Our target was a carbon-nitrogen hydrolase family protein from Campylobacterales.

Target sequence: KYFKLEKNKFYNNLKVFHKGEVIHKQSKHKLFSLGDEHLHFAAGEKDEISIFEIDGLKCAALICFELRFIELWEQIKGADLILVSAQWGKARKNHFEILCSALAVANQAFVLASNSANDMMAKGSSIITPYGIVYKNDKKHFVACEVDISETSRIRKYINTNIKIN

Starting minibinder sequence: MRFLNWGFDPEKWTEEEKEEYRAFDRKYPDEPEIVAGSIVIEFDDGPAVIFLDNSDTIKKSREFLKKLRS

The predicted pose of the binder on its target:
């Protein structure tokens, strides 16, 4: 009944679409073996985890399990907005929340954390500021939030962590 | 700057949340269809949409959202 099929490579992709085009794509690099991801997906390339720009906004993204790998935080240092898209299991939900907040503070960036799983429907997103302030509305399935992205430059001037200029 | 996010299970959205989706769809009629679980960043020249393109989740989301519009 159970067959090994490894004929085509499938990737767990994050895509960014803007103005009619896919402007960034990355395939999940760190696969979660306890969740059997390595049986269904091939690993993406590490160098796809990079800073990309949307209308001058420096962005980066981490996919789920990748959040646990601090070397990736260093690789994207300098982004003003970090997207974390996850289907993180509820048994370790507090790990997800701790790591997202730490990332925002350590990289002095906004973190937009989304933790959605098919069986764990409909958490609202949270936004974590470079100061570590968390804005959540976890009882709704649609969330809208306004932020002042210039908070990143303000905290970086106030607490110098040697984020390179341009 | 404004961030928007819709959860993965649109069948569990309230009517108010469904109307937010319809309003967004009306506001940006020339943009590709937004799937459940998308993160949106609104820029002056149009939205940026970020999604996980794993085909299972996308297909289920699109099928349900088509029903929501009818």

Every structure and binding outcome here came from a model, and none was measured.

The first candidate put p.Asp9Gln/p.Ala48Phe into the binder. Loop residue Asp9 had no steady contact, while Ala48, on the third strand, rested against target His18 and Ile54. Predicted affinity fell relative to the starting design, which remained the template, our best design so far. Gln9 only grazed target Asp119, and Phe48 added target Val16, Ile23 and Asp55, but binder Asp45 lost its hydrogen bond to target His18. The ring may have crowded that corner.

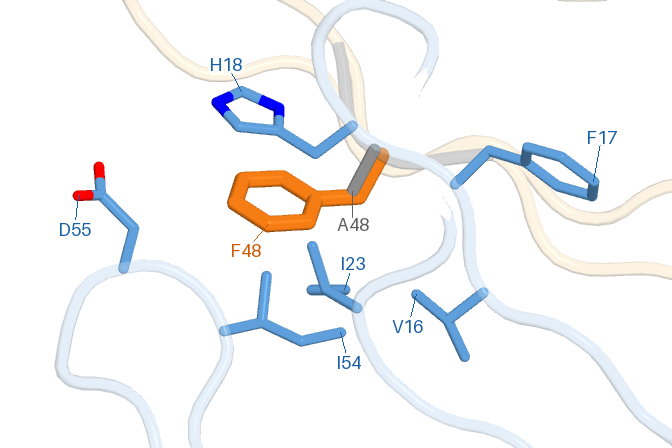
Here is p.Ala48Phe, old side chain gray and new one orange, with target residues including His18 and Ile54 in blue. In every panel, a dashed line is a polar contact in that particular model; the text follows the consensus of the predictions, so the two can differ.

The next candidate, p.Ala48Ile, changed only that alanine beside target His18 and Ile54. Modelled with the target, it seemed a weaker binder than the template. It could not be placed reliably, though both results at this position suggested little room for bulk.

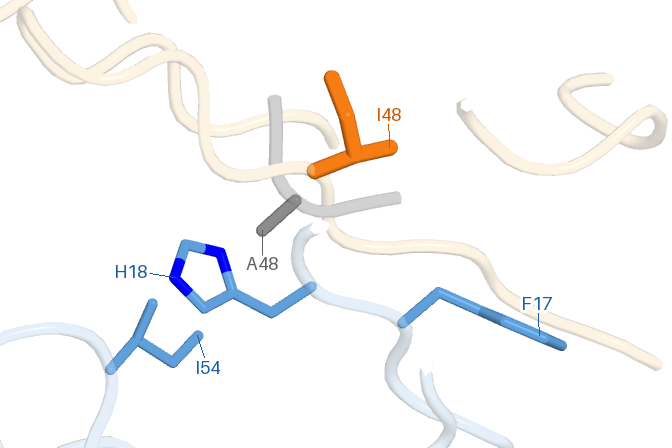
This view shows p.Ala48Ile with target Phe17, His18 and Ile54.

On the first strand, p.Arg2Asp replaced an arginine that merely brushed target Ala144, Cys145 and Glu146. Of the two designs, the template was the better predicted binder. Repulsion from target Glu146 was conceivable, but the candidate's pose was too uncertain to tell.

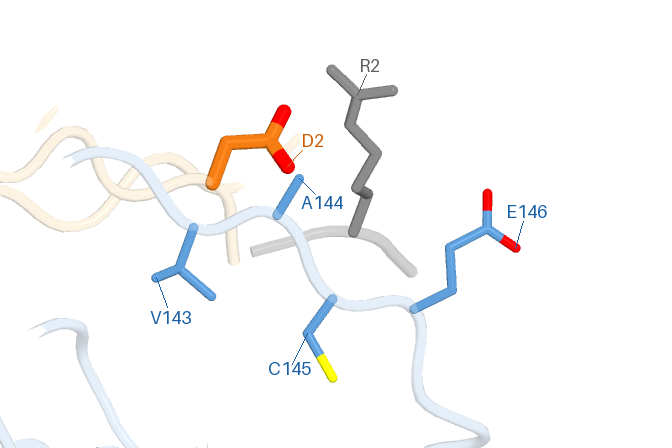
The p.Arg2Asp variant is laid onto the template's pose, beside target Ala144, Cys145 and Glu146.

Next door, p.Phe3Ile replaced a ring lying against target Leu81, Leu112, Ile127 and Val147. Computed affinity rose, and this candidate became the template. Ile3 gave up Leu81 but kept the other three and the backbone pairing with target Cys145, while binder Met1 settled against target Val147. A compact, β-branched side chain probably suited both the strand and this hydrophobic patch.

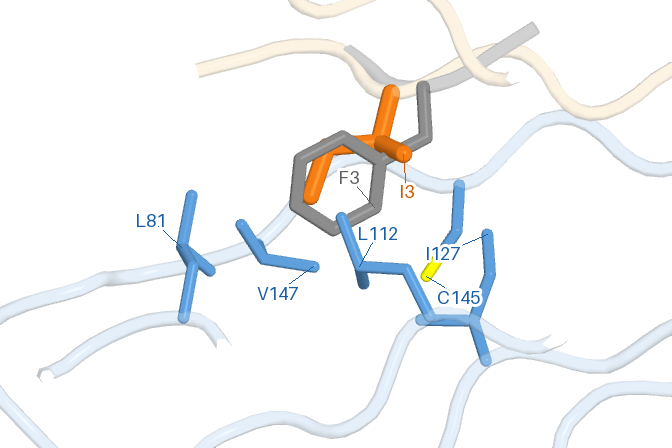
Around p.Phe3Ile are target Leu81, Leu112, Ile127, Cys145 and Val147.

Then came p.Asn5Val/p.Glu17Asp. Asn5, on the first strand, hydrogen-bonded to the backbone of target Ala113. Glu17, on the first helix, lay along target Lys140 to Phe142, bonding to both backbone and side chain of His141. The modelled candidate appeared to bind more strongly, and both mutations were carried forward. Val5 nestled against target Ser114 and Ile127, and the shorter Asp17 bonded to the backbones of target His141 and Phe142. Binder Trp6 and Phe8 gained backbone hydrogen bonds too. Closer packing, better helix anchoring or both could have been responsible.

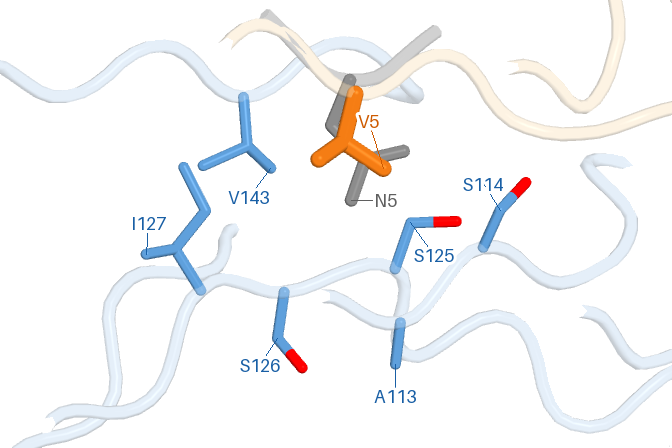
We see p.Asn5Val among target Ala113, Ser114, Ile127 and Val143.

The candidate p.Asp17Glu/p.Phe51Met replaced that backbone-binding aspartate, along with a third-strand phenylalanine that paired with and leaned on target Lys15. Between candidate and template, the prediction favored the template. Glu17 traded the bond to target Phe142 for one to the His141 side chain, and Met51 kept its pairing but leaned on target Phe17. The lost backbone bond may have mattered, though neither mutation was tested alone.

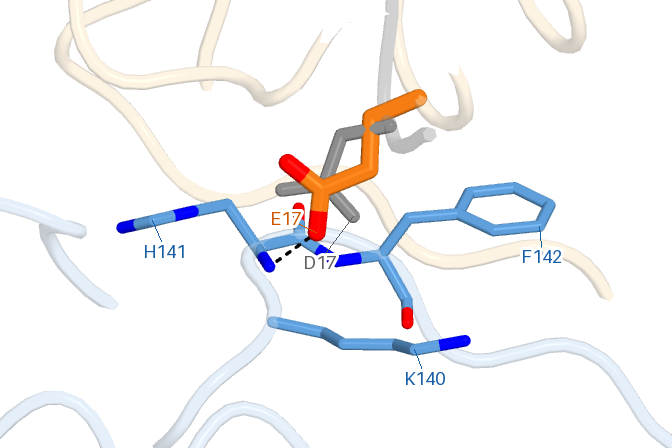
Target Lys140, His141 and Phe142 are drawn with p.Asp17Glu.

Both mutations in p.Pro47Ser/p.Ile50Met lay on the third strand. Pro47 skimmed target Phe17 to Lys19, whereas Ile50 sat against target Leu14, Val16 and Leu83. Predicted affinity dropped below the template's. Ser47 stayed peripheral, and Met50 lost all three hydrophobic partners, pairing instead with the backbone of target Phe17. The strand had apparently slipped out of register.

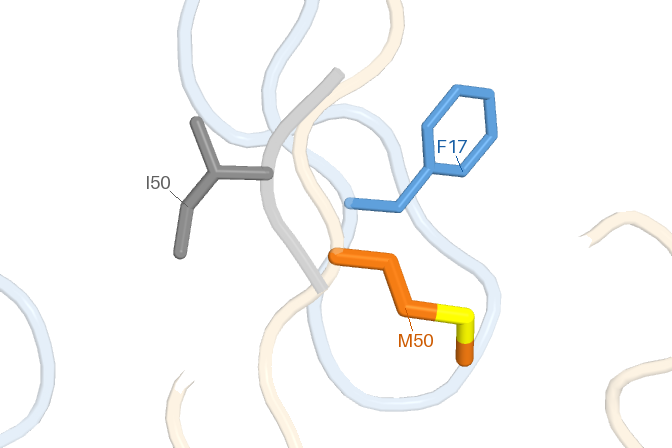
For p.Ile50Met, the old binder is laid onto the new pose beside target Phe17.

Three loop residues changed in p.Phe8Thr/p.Phe43Thr/p.Ser55Gly. Phe8 touched target Ala86, Gln87, Asn115 and Ser116; Phe43 touched target Ile54, Asp55 and Leu57; Ser55 had no lasting partner. In the modelled complex this looked like a stronger binder, and it became the template. Thr8 hydrogen-bonded to target Gln87 and kept its backbone bonds to Asn115 and Ala117. Thr43 bonded to target His18, and Gly55 stayed clear. Small hydroxyl side chains plausibly suited these partly polar sites, but no single mutation could be credited.

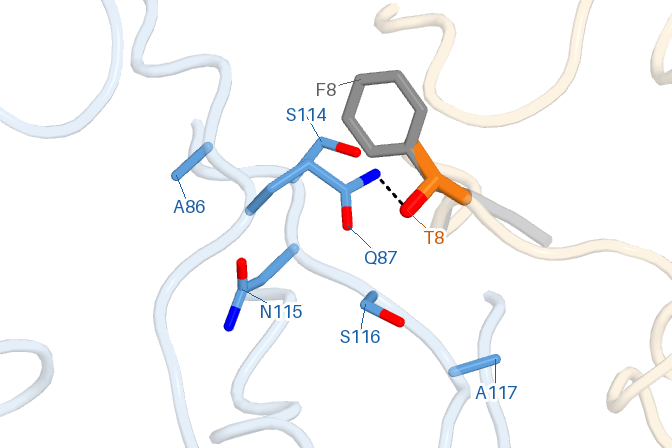
This close-up places p.Phe8Thr among target Ala86, Gln87, Asn115 and Ala117.

With p.Ile34Phe, the change fell on a loop residue without steady target contact. Of the two, the candidate was the better predicted binder, and it took over as template. Phe34 made no steady contact either, so the interface offered no explanation.

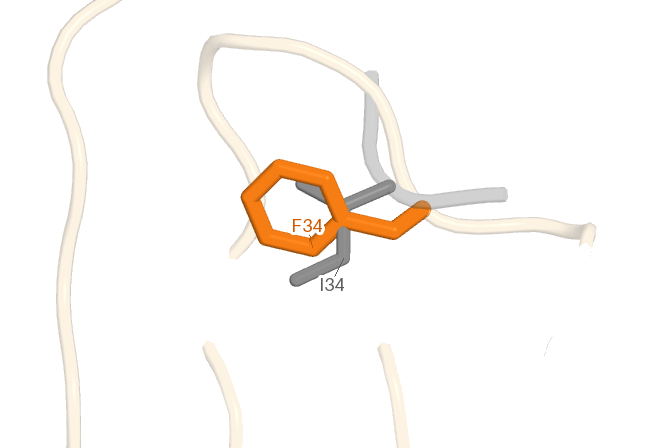
Here p.Ile34Phe appears with no target residue near enough to draw.

Next was p.Thr8Ile/p.Glu20Gln/p.Ile50Leu. Thr8 bonded to target Gln87, helix residue Glu20 rested on target Phe142, and Ile50 met target Leu14, Val16 and Leu83. Against the template, computed affinity decreased. Gln20 and Leu50 kept those partners, but Ile8 lost the hydrogen bond to target Gln87 and the backbone bond to Asn115, making the missing hydroxyl a reasonable suspect.

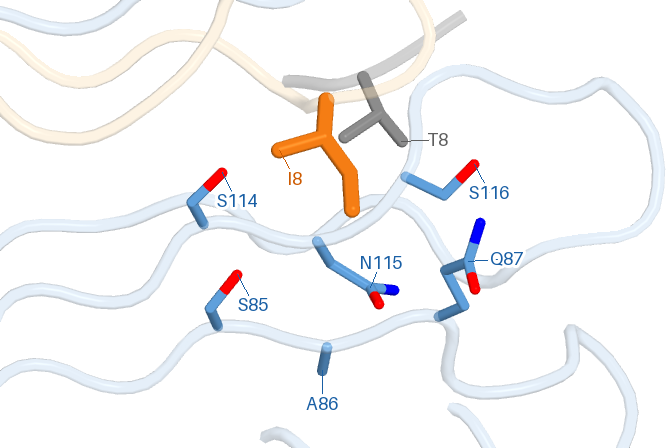
Target Gln87, Asn115 and Ser116 are shown around p.Thr8Ile.

The candidate p.Thr8Lys/p.Lys12Glu/p.Asp17Glu changed the same threonine, a loop lysine resting on target Ala117, and the aspartate holding the backbone of target His141 and Phe142. As modelled, it seemed a far weaker binder than the template. Lys8 found new hydrogen bonds, including to target Ser85 and Ser114, but lost its backbone pairing with Asn115 and Ala117. Glu12 moved to target Asn118, Glu17 left target Phe142, and binder Glu16 lost its salt bridge to target Lys140. The new bonds apparently could not replace the old anchors.

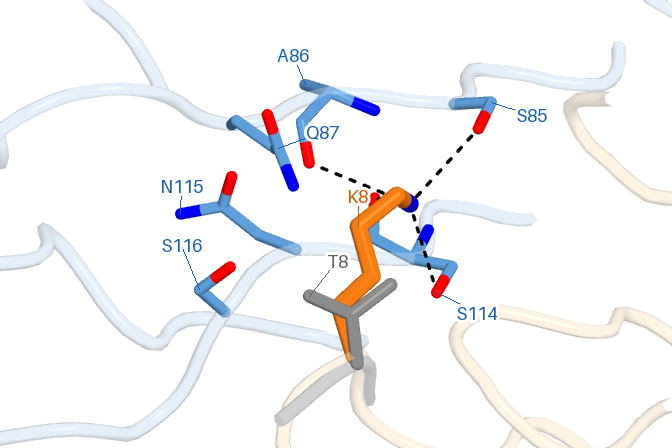
We see p.Thr8Lys with target Ser85, Ala86, Gln87 and Ser114.

In p.Asp17Glu/p.Phe51Leu, that aspartate changed alongside Phe51, which now lay against target Phe17. The better predicted binder was the template, by a wide margin. Leu51 preserved the old contacts, but Glu17 lost target Phe142, and binder Thr8 lost its bonds to target Gln87, Asn115 and Ala117. The extra methylene at position 17 may have disturbed both helix and loop, though it never came back without other mutations.

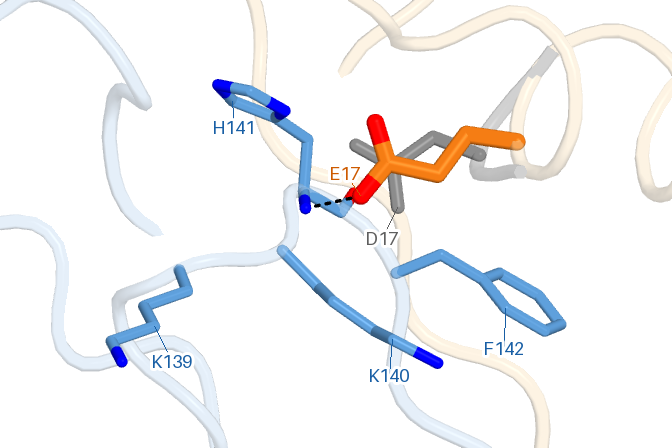
This view shows p.Asp17Glu beside target Lys139, Lys140, His141 and Phe142.

Then came p.Gly7Pro/p.Leu52Pro/p.Asn54Thr. Loop residue Gly7 paired with the backbone of target His141, third-strand Leu52 touched target Asn12, Leu14 and Ile63, and loop residue Asn54 grazed target Asn12. Predicted affinity declined from the template's. Thr54 reached target Asn12 and Phe41, but Pro7 met target Ala117 and His141 without the backbone bond, and Pro52 lost the leucine's packing. Proline, rigid and lacking an amide hydrogen, probably fitted one or both sites poorly.

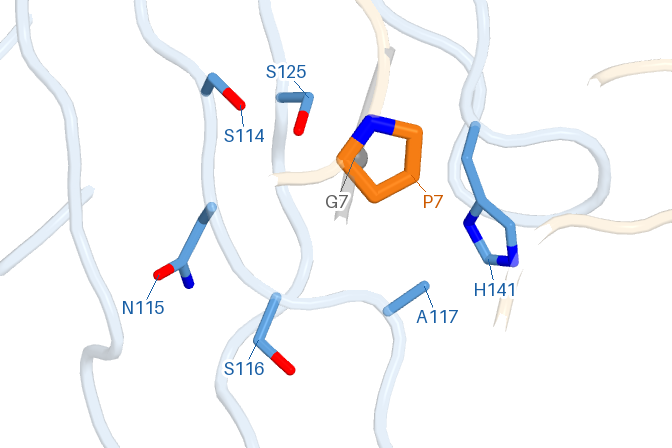
Around p.Gly7Pro are target Asn115, Ser116, Ala117 and His141.

The mutation p.Pro47Ser returned by itself, removing the proline that skimmed target Phe17 to Lys19. In the model, this candidate appeared far weaker than the template. Ser47 hydrogen-bonded to target His18 and touched Lys19, yet contacts elsewhere with target Phe17, Ala117 and Lys140 were lost. The proline's value may have lain in holding the binder's shape.

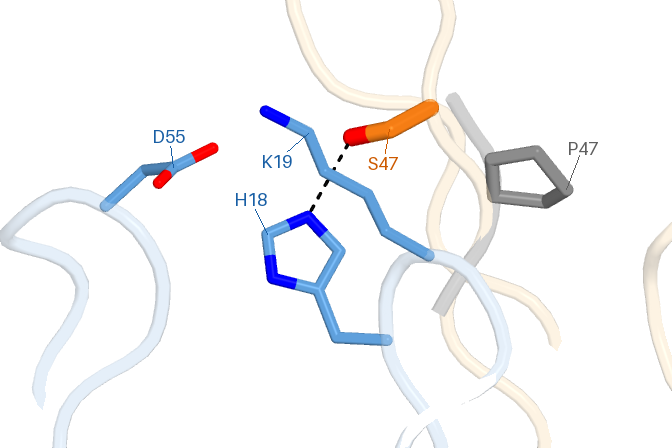
Target His18, Lys19 and Asp55 are drawn with p.Pro47Ser.

In p.Gly37Asn/p.Leu52Met, a loop glycine whose backbone bonded to target Ser114 changed together with the leucine on target Asn12, Leu14 and Ile63. Of the pair, the template was expected to bind better. Met52 kept those partners and added target Asn13 and Ser85, while Asn37 had no steady contact. Losing glycine's close approach perhaps outweighed the extra packing.

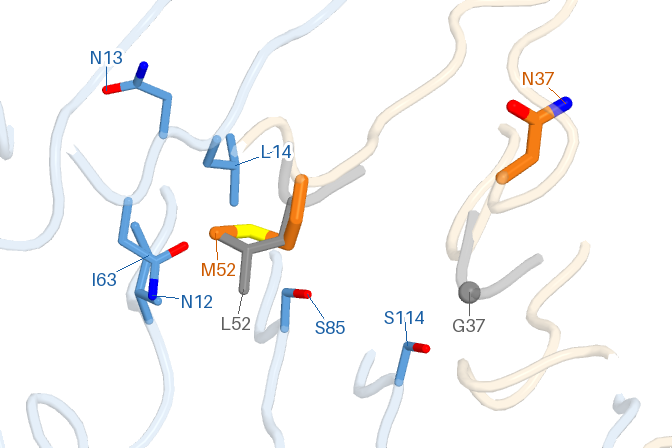
Here p.Gly37Asn/p.Leu52Met appears with target Asn12, Leu14, Ile63 and Ser114.

The candidate p.Val5Asn/p.Ile39Val/p.Thr43Ile altered Val5, which lay against target Ser114, Ile127 and Val143; second-strand Ile39, against target Leu83, Leu112 and Ser114; and Thr43, bonded to target His18 and Asp55. Predicted affinity fell far below the template's. Asn5 bonded to target Ala113 and Ser114 but left Ile127, Val39 retained only target Leu83, and Ile43 touched its partners without hydrogen bonds. Thinner hydrophobic packing and the lost hydroxyl could both have contributed.

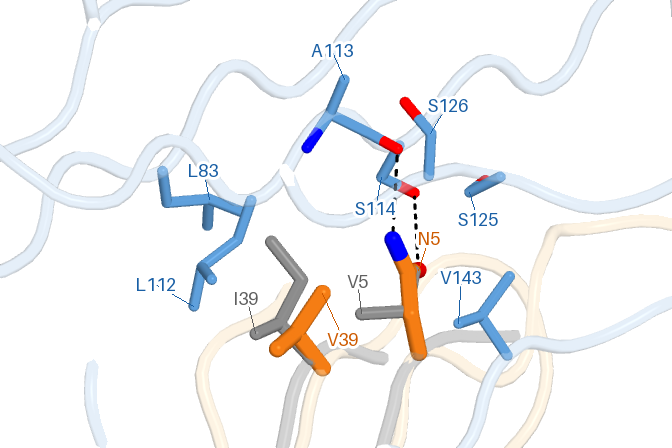
This close-up shows p.Val5Asn/p.Ile39Val with target Leu83, Leu112, Ala113 and Ser114.

The best design overall was therefore the template reached with p.Ile34Phe. It carried p.Phe3Ile/p.Asn5Val/p.Phe8Thr/p.Glu17Asp/p.Ile34Phe/p.Phe43Thr/p.Ser55Gly, had a confidently modelled interface, and was predicted to bind far better than the start.

Its sequence: MRILVWGTDPEKWTEEDKEEYRAFDRKYPDEPEFVAGSIVIETDDGPAVIFLDNGDTIKKSREFLKKLRS

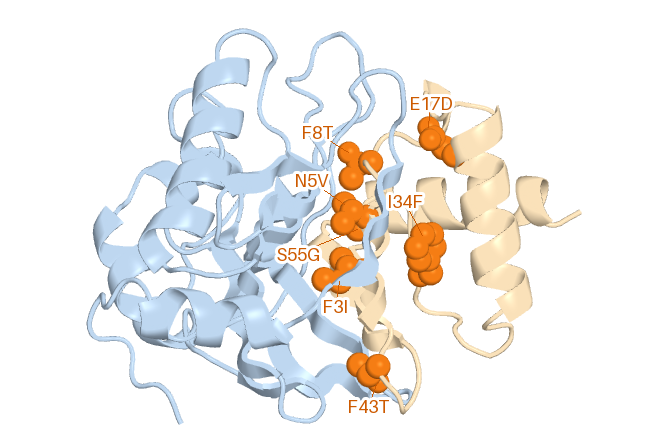
The whole final complex shows the target in pale blue and the binder in pale orange, with mutated side chains as orange spheres.

So what did this target want? The predictions favored backbone pairing along two stretches: binder residues 1, 3, 5 and 7 with target Val147, Cys145, Val143 and His141, and binder residues 49, 51 and 53 with target Phe17, Lys15 and Asn13. They favored branched aliphatic side chains at binder Ile3, Val5, Ile39, Ile41, Ile50 and Leu52, covering the target's hydrophobic strands.

At the polar sites, the preferred designs had short hydrogen-bonding residues, although these arrived in combinations: Thr8 for target Gln87, Asp17 for the backbone of target His141 and Phe142, and Thr43 for target His18 and Asp55. The predictions also favored binder Phe34, Arg2 and Pro47, despite little direct contact, and, less certainly, glycine at 7 and 37. They went against bulk at binder position 48, and against candidates with glutamate at 17, isoleucine or lysine at 8, or prolines at 7 and 52, even when those candidates made new contacts.